Designing a minibinder for an OmpR/PhoB-type domain

The binder covers a surface of strands, loops and a helix, where exposed valines and a methionine lie among arginines and an aspartate. This surface belongs to the target, an OmpR/PhoB-type domain-containing protein from Actinomycetota.

Target sequence: METSARLAAQEAAVLKALLECRGRVVGRRELARLAGIAELNDRRCDSLLVAIRRHLGPDSIRTVRGRGWMLVPVAVDRAEVLLAA

Starting binder: SFEDELSEEEFEELLNFYKKQLKNMIKALKGVKSLGKLKKQIKKSSKKYKKILKSKSSLKKKLKKAKKIFDEVLDLIYDNKIDDEIFDKMIYNQ

This is the structural model for those sequences.
């Protein structure tokens, strides 16, 4: 069966935060603040990012060990399309 | 589901992004004497990267090798405990 064409609310909020910070590495605390997610532990954060990568592709978000995550420039247009859906 | 297929243009754009990132990292370390060894290591990785780009491998194979090189460089950066100011310059080219 097909994958859902749109993101869940928290997934969209995280992607919006990464998109607004394009070109920067965003840590977990800052991501939680920008996405409006009160409790964003490591496990929940990883789960949201896995979901986003399923929609955008495995190369869409770069993990930077010890610092956070960055939306890769090639994924920006895809992110905008996904969020508009 | 498998939403992992990039177009040829997207593959090339991503390969160019990583190439540019490696060049920016080297540039950001210019004149940072305490990190001369790291700079030399990233230069070696950048040379390997350019060889991969010139190879006759498929774009998919090139990207796989490129990501491995980039991951190795990120590990080197992590191991060197780069302060935030230098790290930001390496990533943002600012």
């Amino acid at each position: 069966m097909e994958t859902s064409a749109r993101l869940a609310a928290q997934e969209a909020a995280v992607l919006k935060a990464l998109l607004e910070c394009r070109g920067r590495v965003v840590g977990r605390r800052e991501l939680a603040r920008l996405a409006g997610i009160a409790e964003l532990n490591d496990r929940r954060c990883d789960s949201l990012l896995v979901a986003i990568r399923r929609h955008l592709g495995p190369d869409s978000i770069r993990t930077v060990r010890g610092r956070g995550w960055m939306l890769v420039p090639v994924a920006v247009d895809r992110a905008e399309v996904l969020l508009a859906a | 589901s498998f939403e992992d297929e990039l177009s040829e243009e997207e593959f090339e754009e991503l390969l160019n992004f990583y190439k540019k990132q490696l060049k920016n990292m080297i540039k950001a370390l210019k004149g940072v004497k305490s990190l001369g060894k790291l700079k030399k290591q990233i230069k070696k990785s950048s040379k390997k990267y350019k060889k991969i780009l010139k190879s006759k491998s498929s774009l998919k194979k090139k990207l796989k090798k490129a990501k491995k090189i980039f991951d190795e460089v990120l590990d080197l950066i992590y191991d060197n405990k780069i302060d935030d100011e230098i790290f930001d310059k390496m990533i943002y080219n600012q």

All structures and effects on binding here are computed, so they are plausible estimates rather than measurements. Edits always refer to the binder.

1. Q: What follows from E13I in helix 1, K67Q and F70V in helix 3, and F87Y in helix 4? A: The variant is predicted to bind far worse than the start, and cannot be placed reliably. It gives up the lysine's salt bridge to target D59 and adds a hydroxyl to the ring lying against target V25, V64 and R67. Either could contribute.

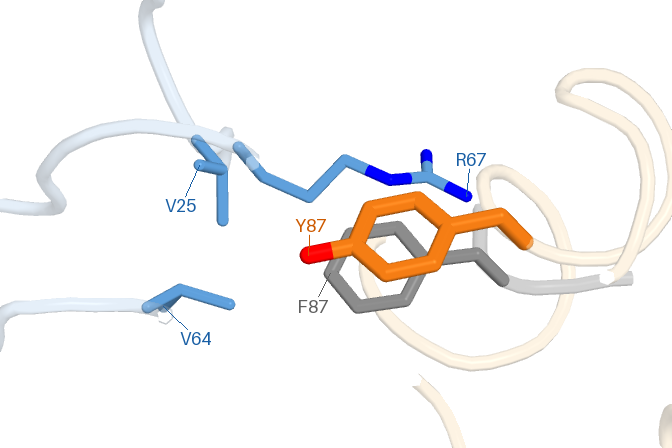
F87Y beside target V25, V64 and R67, with the old side chain gray, the new one orange and target residues blue. These views use one predicted model apiece and draw its polar contacts as dashes; the description keeps to bonds found in a majority of the models.

2. Q: How does the starting design respond to L6I, F70S, D75F and F87L? A: The set is predicted to be very damaging, leaving the binding mode uncertain. D75F removes helix 3's salt bridge to target R65, while F87L takes an aromatic ring away from target V25, V64 and R67. Binder L6 and F70 have only marginal contacts to lose.

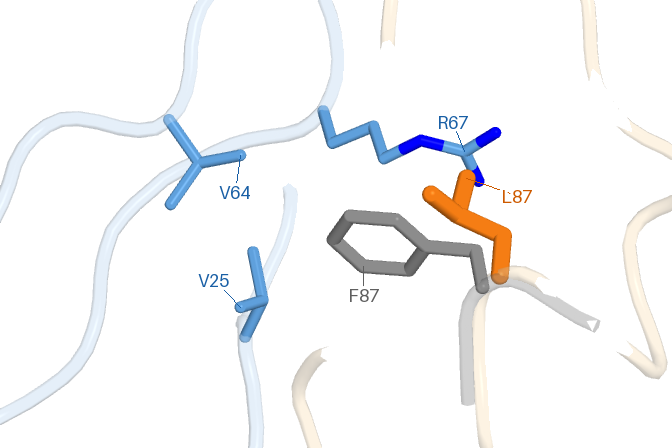
F87L overlaid on the earlier pose, near target V25, V64 and R67.

3. Q: What does K67N do alone in helix 3? A: It is predicted to be advantageous and is carried forward. The lysine's salt bridge to target D59 gives way to hydrogen bonds with both D59 and R62, and binder F70 settles against that arginine. An amide can donate and accept hydrogen bonds, which probably suits these oppositely charged neighbours.

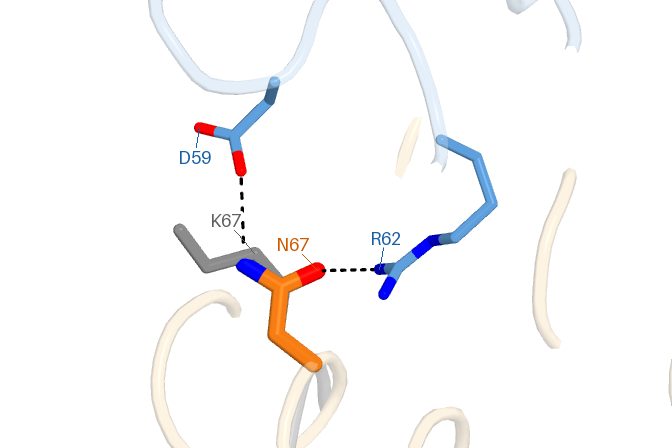
K67N with target D59 and R62.

4. Q: What about E5Y and L6Y in the N-terminal loop? A: The pair is predicted to bind better than the best design so far, and both edits are kept. Binder Y5 retains the glutamate's backbone hydrogen bond to target R78, adds one to the backbone of target R54, and lies along target H55 through P58. Where the leucine only grazes target R78, binder Y6 rests against target V74, A75 and R78 and hydrogen-bonds to the backbone of target L56. Tyrosine's broad ring and polar tip plausibly suit such exposed backbone.

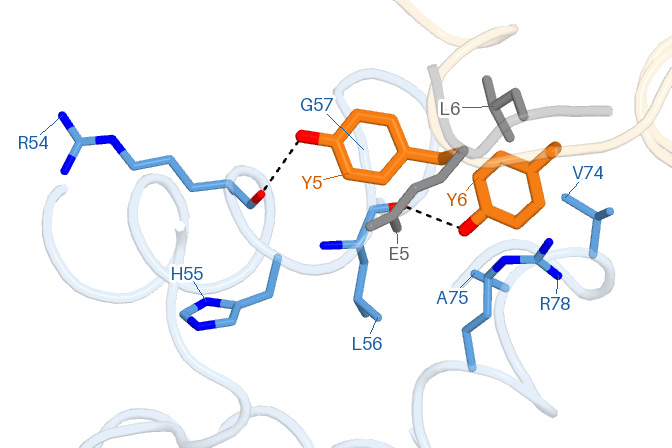
E5Y and L6Y with target R54 through G57, V74, A75 and R78.

5. Q: How does E13F fare by itself in helix 1? A: It is predicted to be strongly damaging. The ring keeps the glutamate's contact with target V74 and also reaches P73, but binder F2, Y5 and Y6 lose touch with target V74, H55 and A75, respectively. Disturbance of the N-terminal loop may outweigh the local gain.

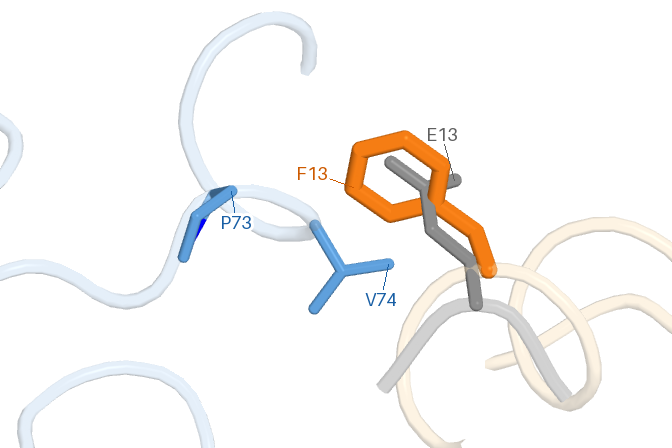
E13F beside target P73 and V74.

6. Q: What happens when E13F comes with Q21I, S57K and L59N? A: This variant is predicted to bind better, and all four edits join the best design so far. Binder F13 again meets target P73 and V74, while the other new residues make no lasting target contact. Binder L63 gains contact with target D59, and binder Y92 hydrogen-bonds to the backbone of target V25, though other contacts disappear. These shifts do not clearly explain the reversal.

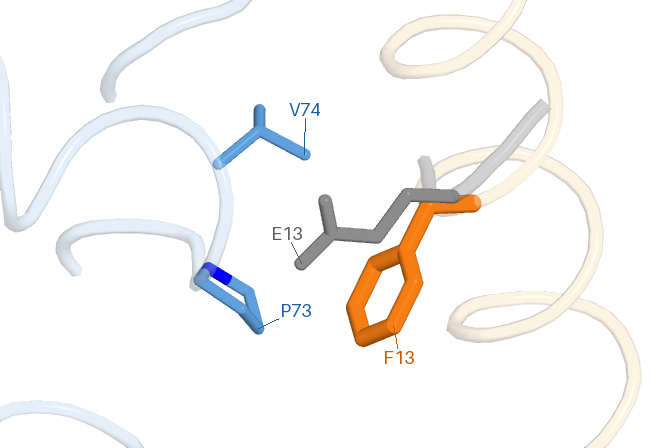
E13F with target P73 and V74.

7. Q: What is the effect of Y6V, I82D, D83Q and F87Y? A: Binding is predicted to be much worse, with no dependable arrangement of the complex. Valine cannot reproduce the tyrosine's hydrogen bond to target L56. The other edits alter the loop and helix around target R67, so the cause could lie at either site.

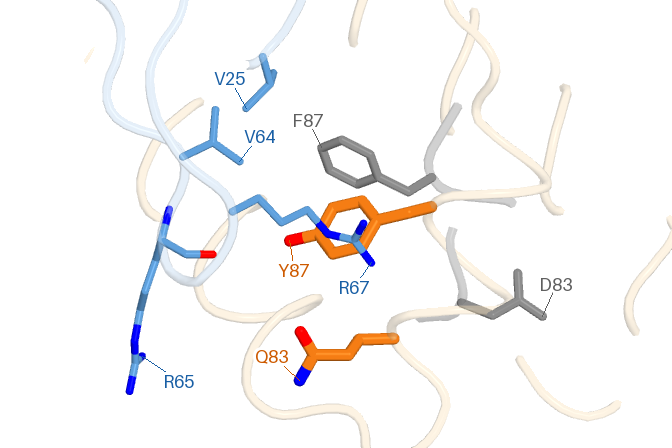
F87Y and D83Q overlaid on the earlier pose, near target V25, V64, R65 and R67.

8. Q: What do Y5S and Y92G do at opposite ends of the binder? A: Together they are predicted to be highly damaging. Serine keeps the backbone hydrogen bond to target R78 but none of the tyrosine's contacts with target R54 through P58. Glycine loses target R24 and the hydrogen bond to V25, merely brushing G23. Both replacements seem too small to cover these edges.

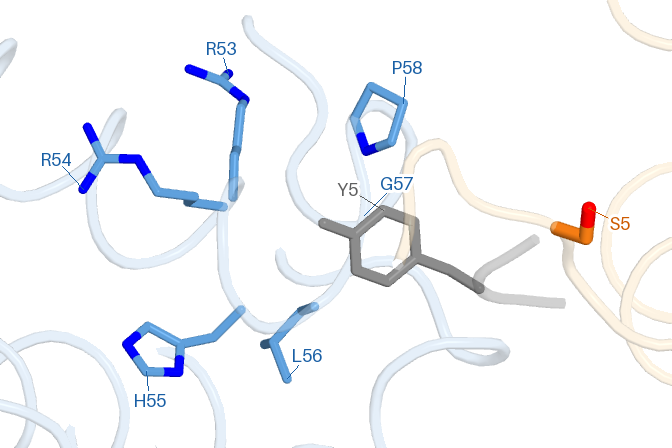
Y5S beside target R53 through P58.

9. Q: How do E10Q, L63H, D71Q and L74E work out? A: The variant is predicted to bind far worse. The glutamines at binder positions 10 and 71 forfeit salt bridges to target R78 and R62, while histidine preserves the leucine's contact with target D59. Binder E74 forms its own bridge to target R62 in place of a hydrophobic contact with V64, apparently too little compensation.

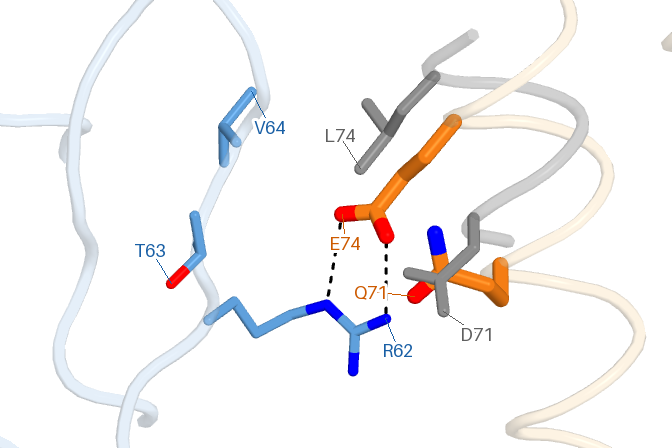
L74E and D71Q with target R62, T63 and V64.

10. Q: What comes of the loop edits Y5E and D83E? A: Much worse binding is predicted. Binder position 83 only skims target R67 with either acid. Binder E5, however, abandons target R54 through P58, and binder Y6 loses its hydrogen bond to target L56, making Y5E the likelier cause.

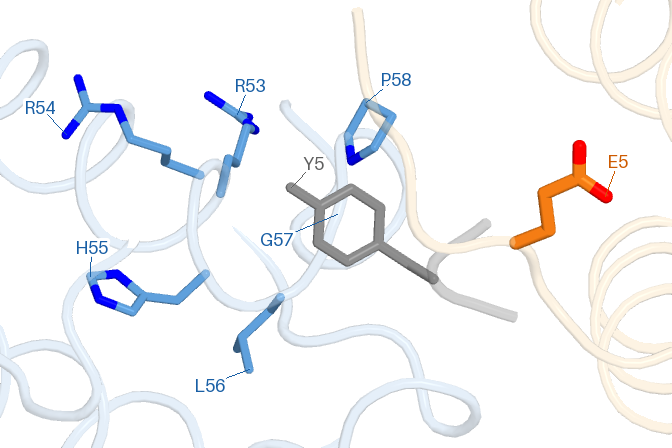
Y5E beside target R53 through P58.

11. Q: What if Y5E is paired with Y6L? A: Restoring these starting residues is predicted to be damaging. The tyrosines' hydrogen bonds and broad coverage dwindle to faint contact with target R78, consistent with variant 4. The contacts leave unclear why the penalty is smaller than in variant 10.

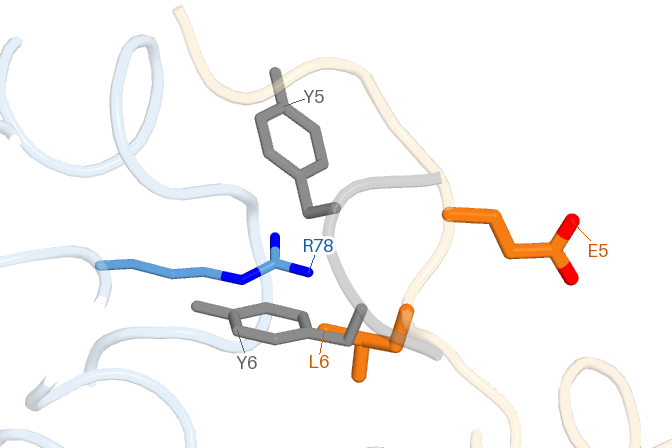
Y5E and Y6L near target R78, with the old binder overlaid on the new pose.

12. Q: How do Y5E and Y6L fare alongside N67D and Y78F? A: The combination is predicted to bind far worse, and its placement is unresolved. Besides the loop changes, N67D puts a negative charge beside target D59, where repulsion is plausible. Y78F removes the hydroxyl from a helix 3 ring lying over target R65 and G66.

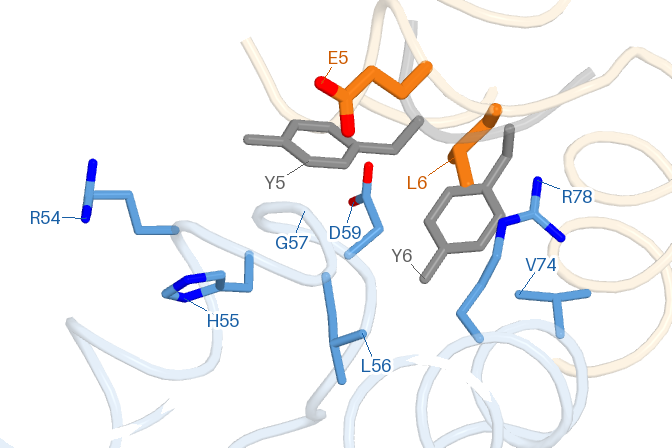
Y5E and Y6L overlaid on the earlier pose, near target R54 through G57, D59, V74 and R78.

13. Q: What results from F17W in helix 1 and F87E in helix 4? A: The pair is predicted to be severely damaging. Tryptophan keeps target M70 and P73 and adds V72. Glutamate forms a salt bridge with target R67 but leaves V25 and V64, and binder I82 and D84 lose their bonds to that arginine as binder D88 gains one. New charge pairs probably cannot replace the hydrophobic cover.

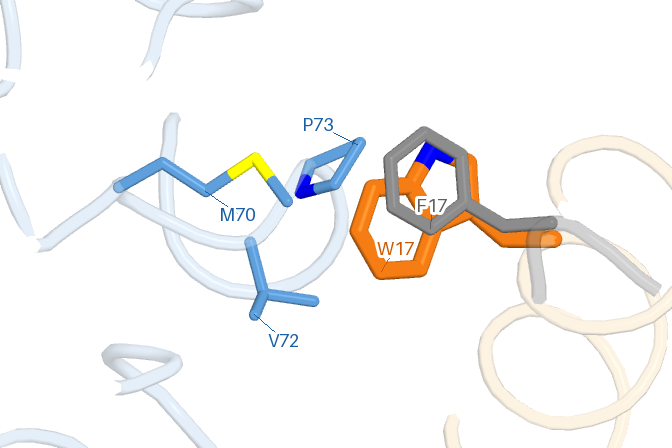
F17W with target M70, V72 and P73.

14. Q: Where do L74Y and D84E lead? A: The variant is predicted to bind much worse. Binder E84 preserves the salt bridge to target R67, and binder Y74 touches target R62 as well as V64. Binder Y18 loses its hydrogen bond to target R62, which may reflect crowding, but the contacts hardly explain so large a drop.

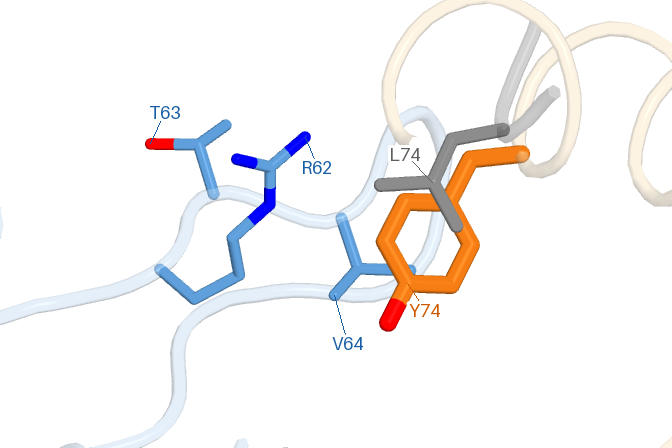
L74Y with target R62, T63 and V64.

15. Q: What do Y5R, Y6Q, L74Y and I91F do together? A: They are predicted to be very damaging, and no trustworthy pose emerges. Both loop tyrosines disappear, and the new arginine may be repelled by target R54 and R78. Larger rings near target V64 and V25 could add strain.

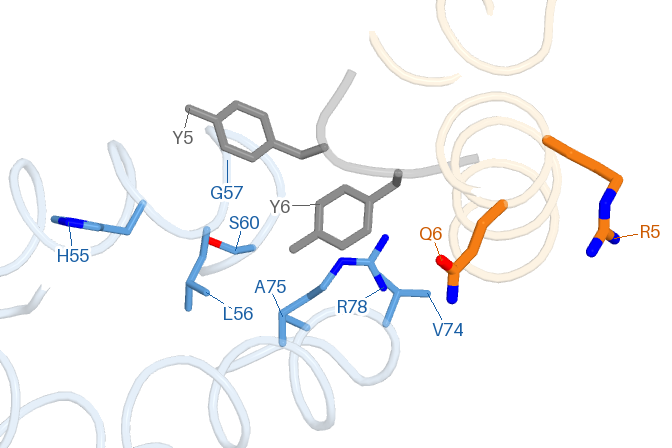
Y5R and Y6Q overlaid on the earlier pose, near target H55 through G57, V74, A75 and R78.

16. Q: How does the design take Y18T with F87Y? A: Predicted binding is far worse, without a well-defined complex. Threonine is probably too short to reach from helix 1 to target R62, the tyrosine's hydrogen-bond partner. The hydroxyl on binder Y87 may also sit poorly beside target V25 and V64, though this edit is never tested alone.

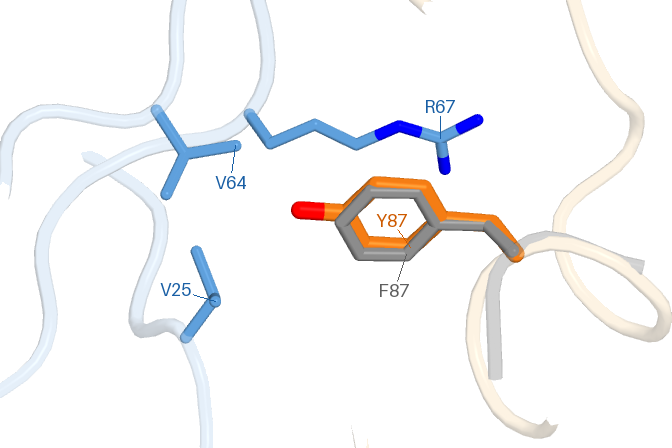
F87Y with target V25, V64 and R67.

The best design overall is variant 6, predicted to bind far better than the start, with a confidently modelled interface. It carries E5Y, L6Y, E13F, Q21I, S57K, L59N and K67N.

Final binder: SFEDYYSEEEFEFLLNFYKKILKNMIKALKGVKSLGKLKKQIKKSSKKYKKILKSKKSNKKKLKKANKIFDEVLDLIYDNKIDDEIFDKMIYNQ

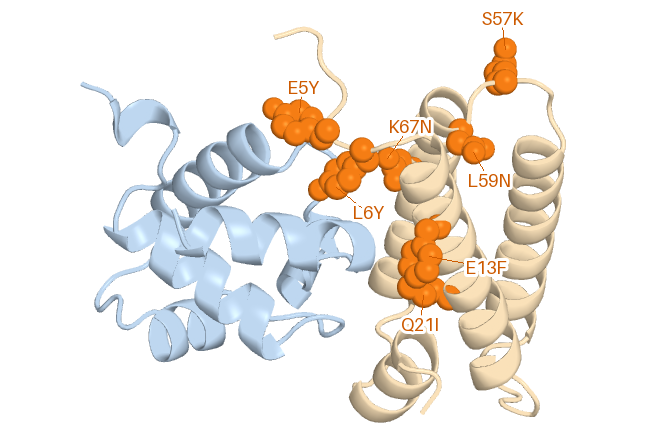
The final complex, with the target pale blue, the binder pale orange and side chains that differ from the start as orange spheres.

For this target, the predictions favor tyrosines at binder positions 5 and 6, covering target R54 through P58 and the helix around R78. At binder position 67 they favor asparagine, a short neutral amide linking target D59 and R62. The modelled interface also rests on hydrophobic residues: binder L14 and F17 over target M70 and V72 through V74, and binder L74 and F87 around target V64. Binder Y18, Y78 and Y92 lie against target arginines, while binder acids E10, D71, D75 and D84 pair with target R78, R62, R65 and R67, respectively.

The predictions argue against replacing the interface tyrosines, altering binder F87 or L74, or removing the acids that face arginines, although this evidence comes from combined edits. They favor binder F13 only with its companion edits, and disfavor trading hydrophobic cover of the target's valines for a new salt bridge.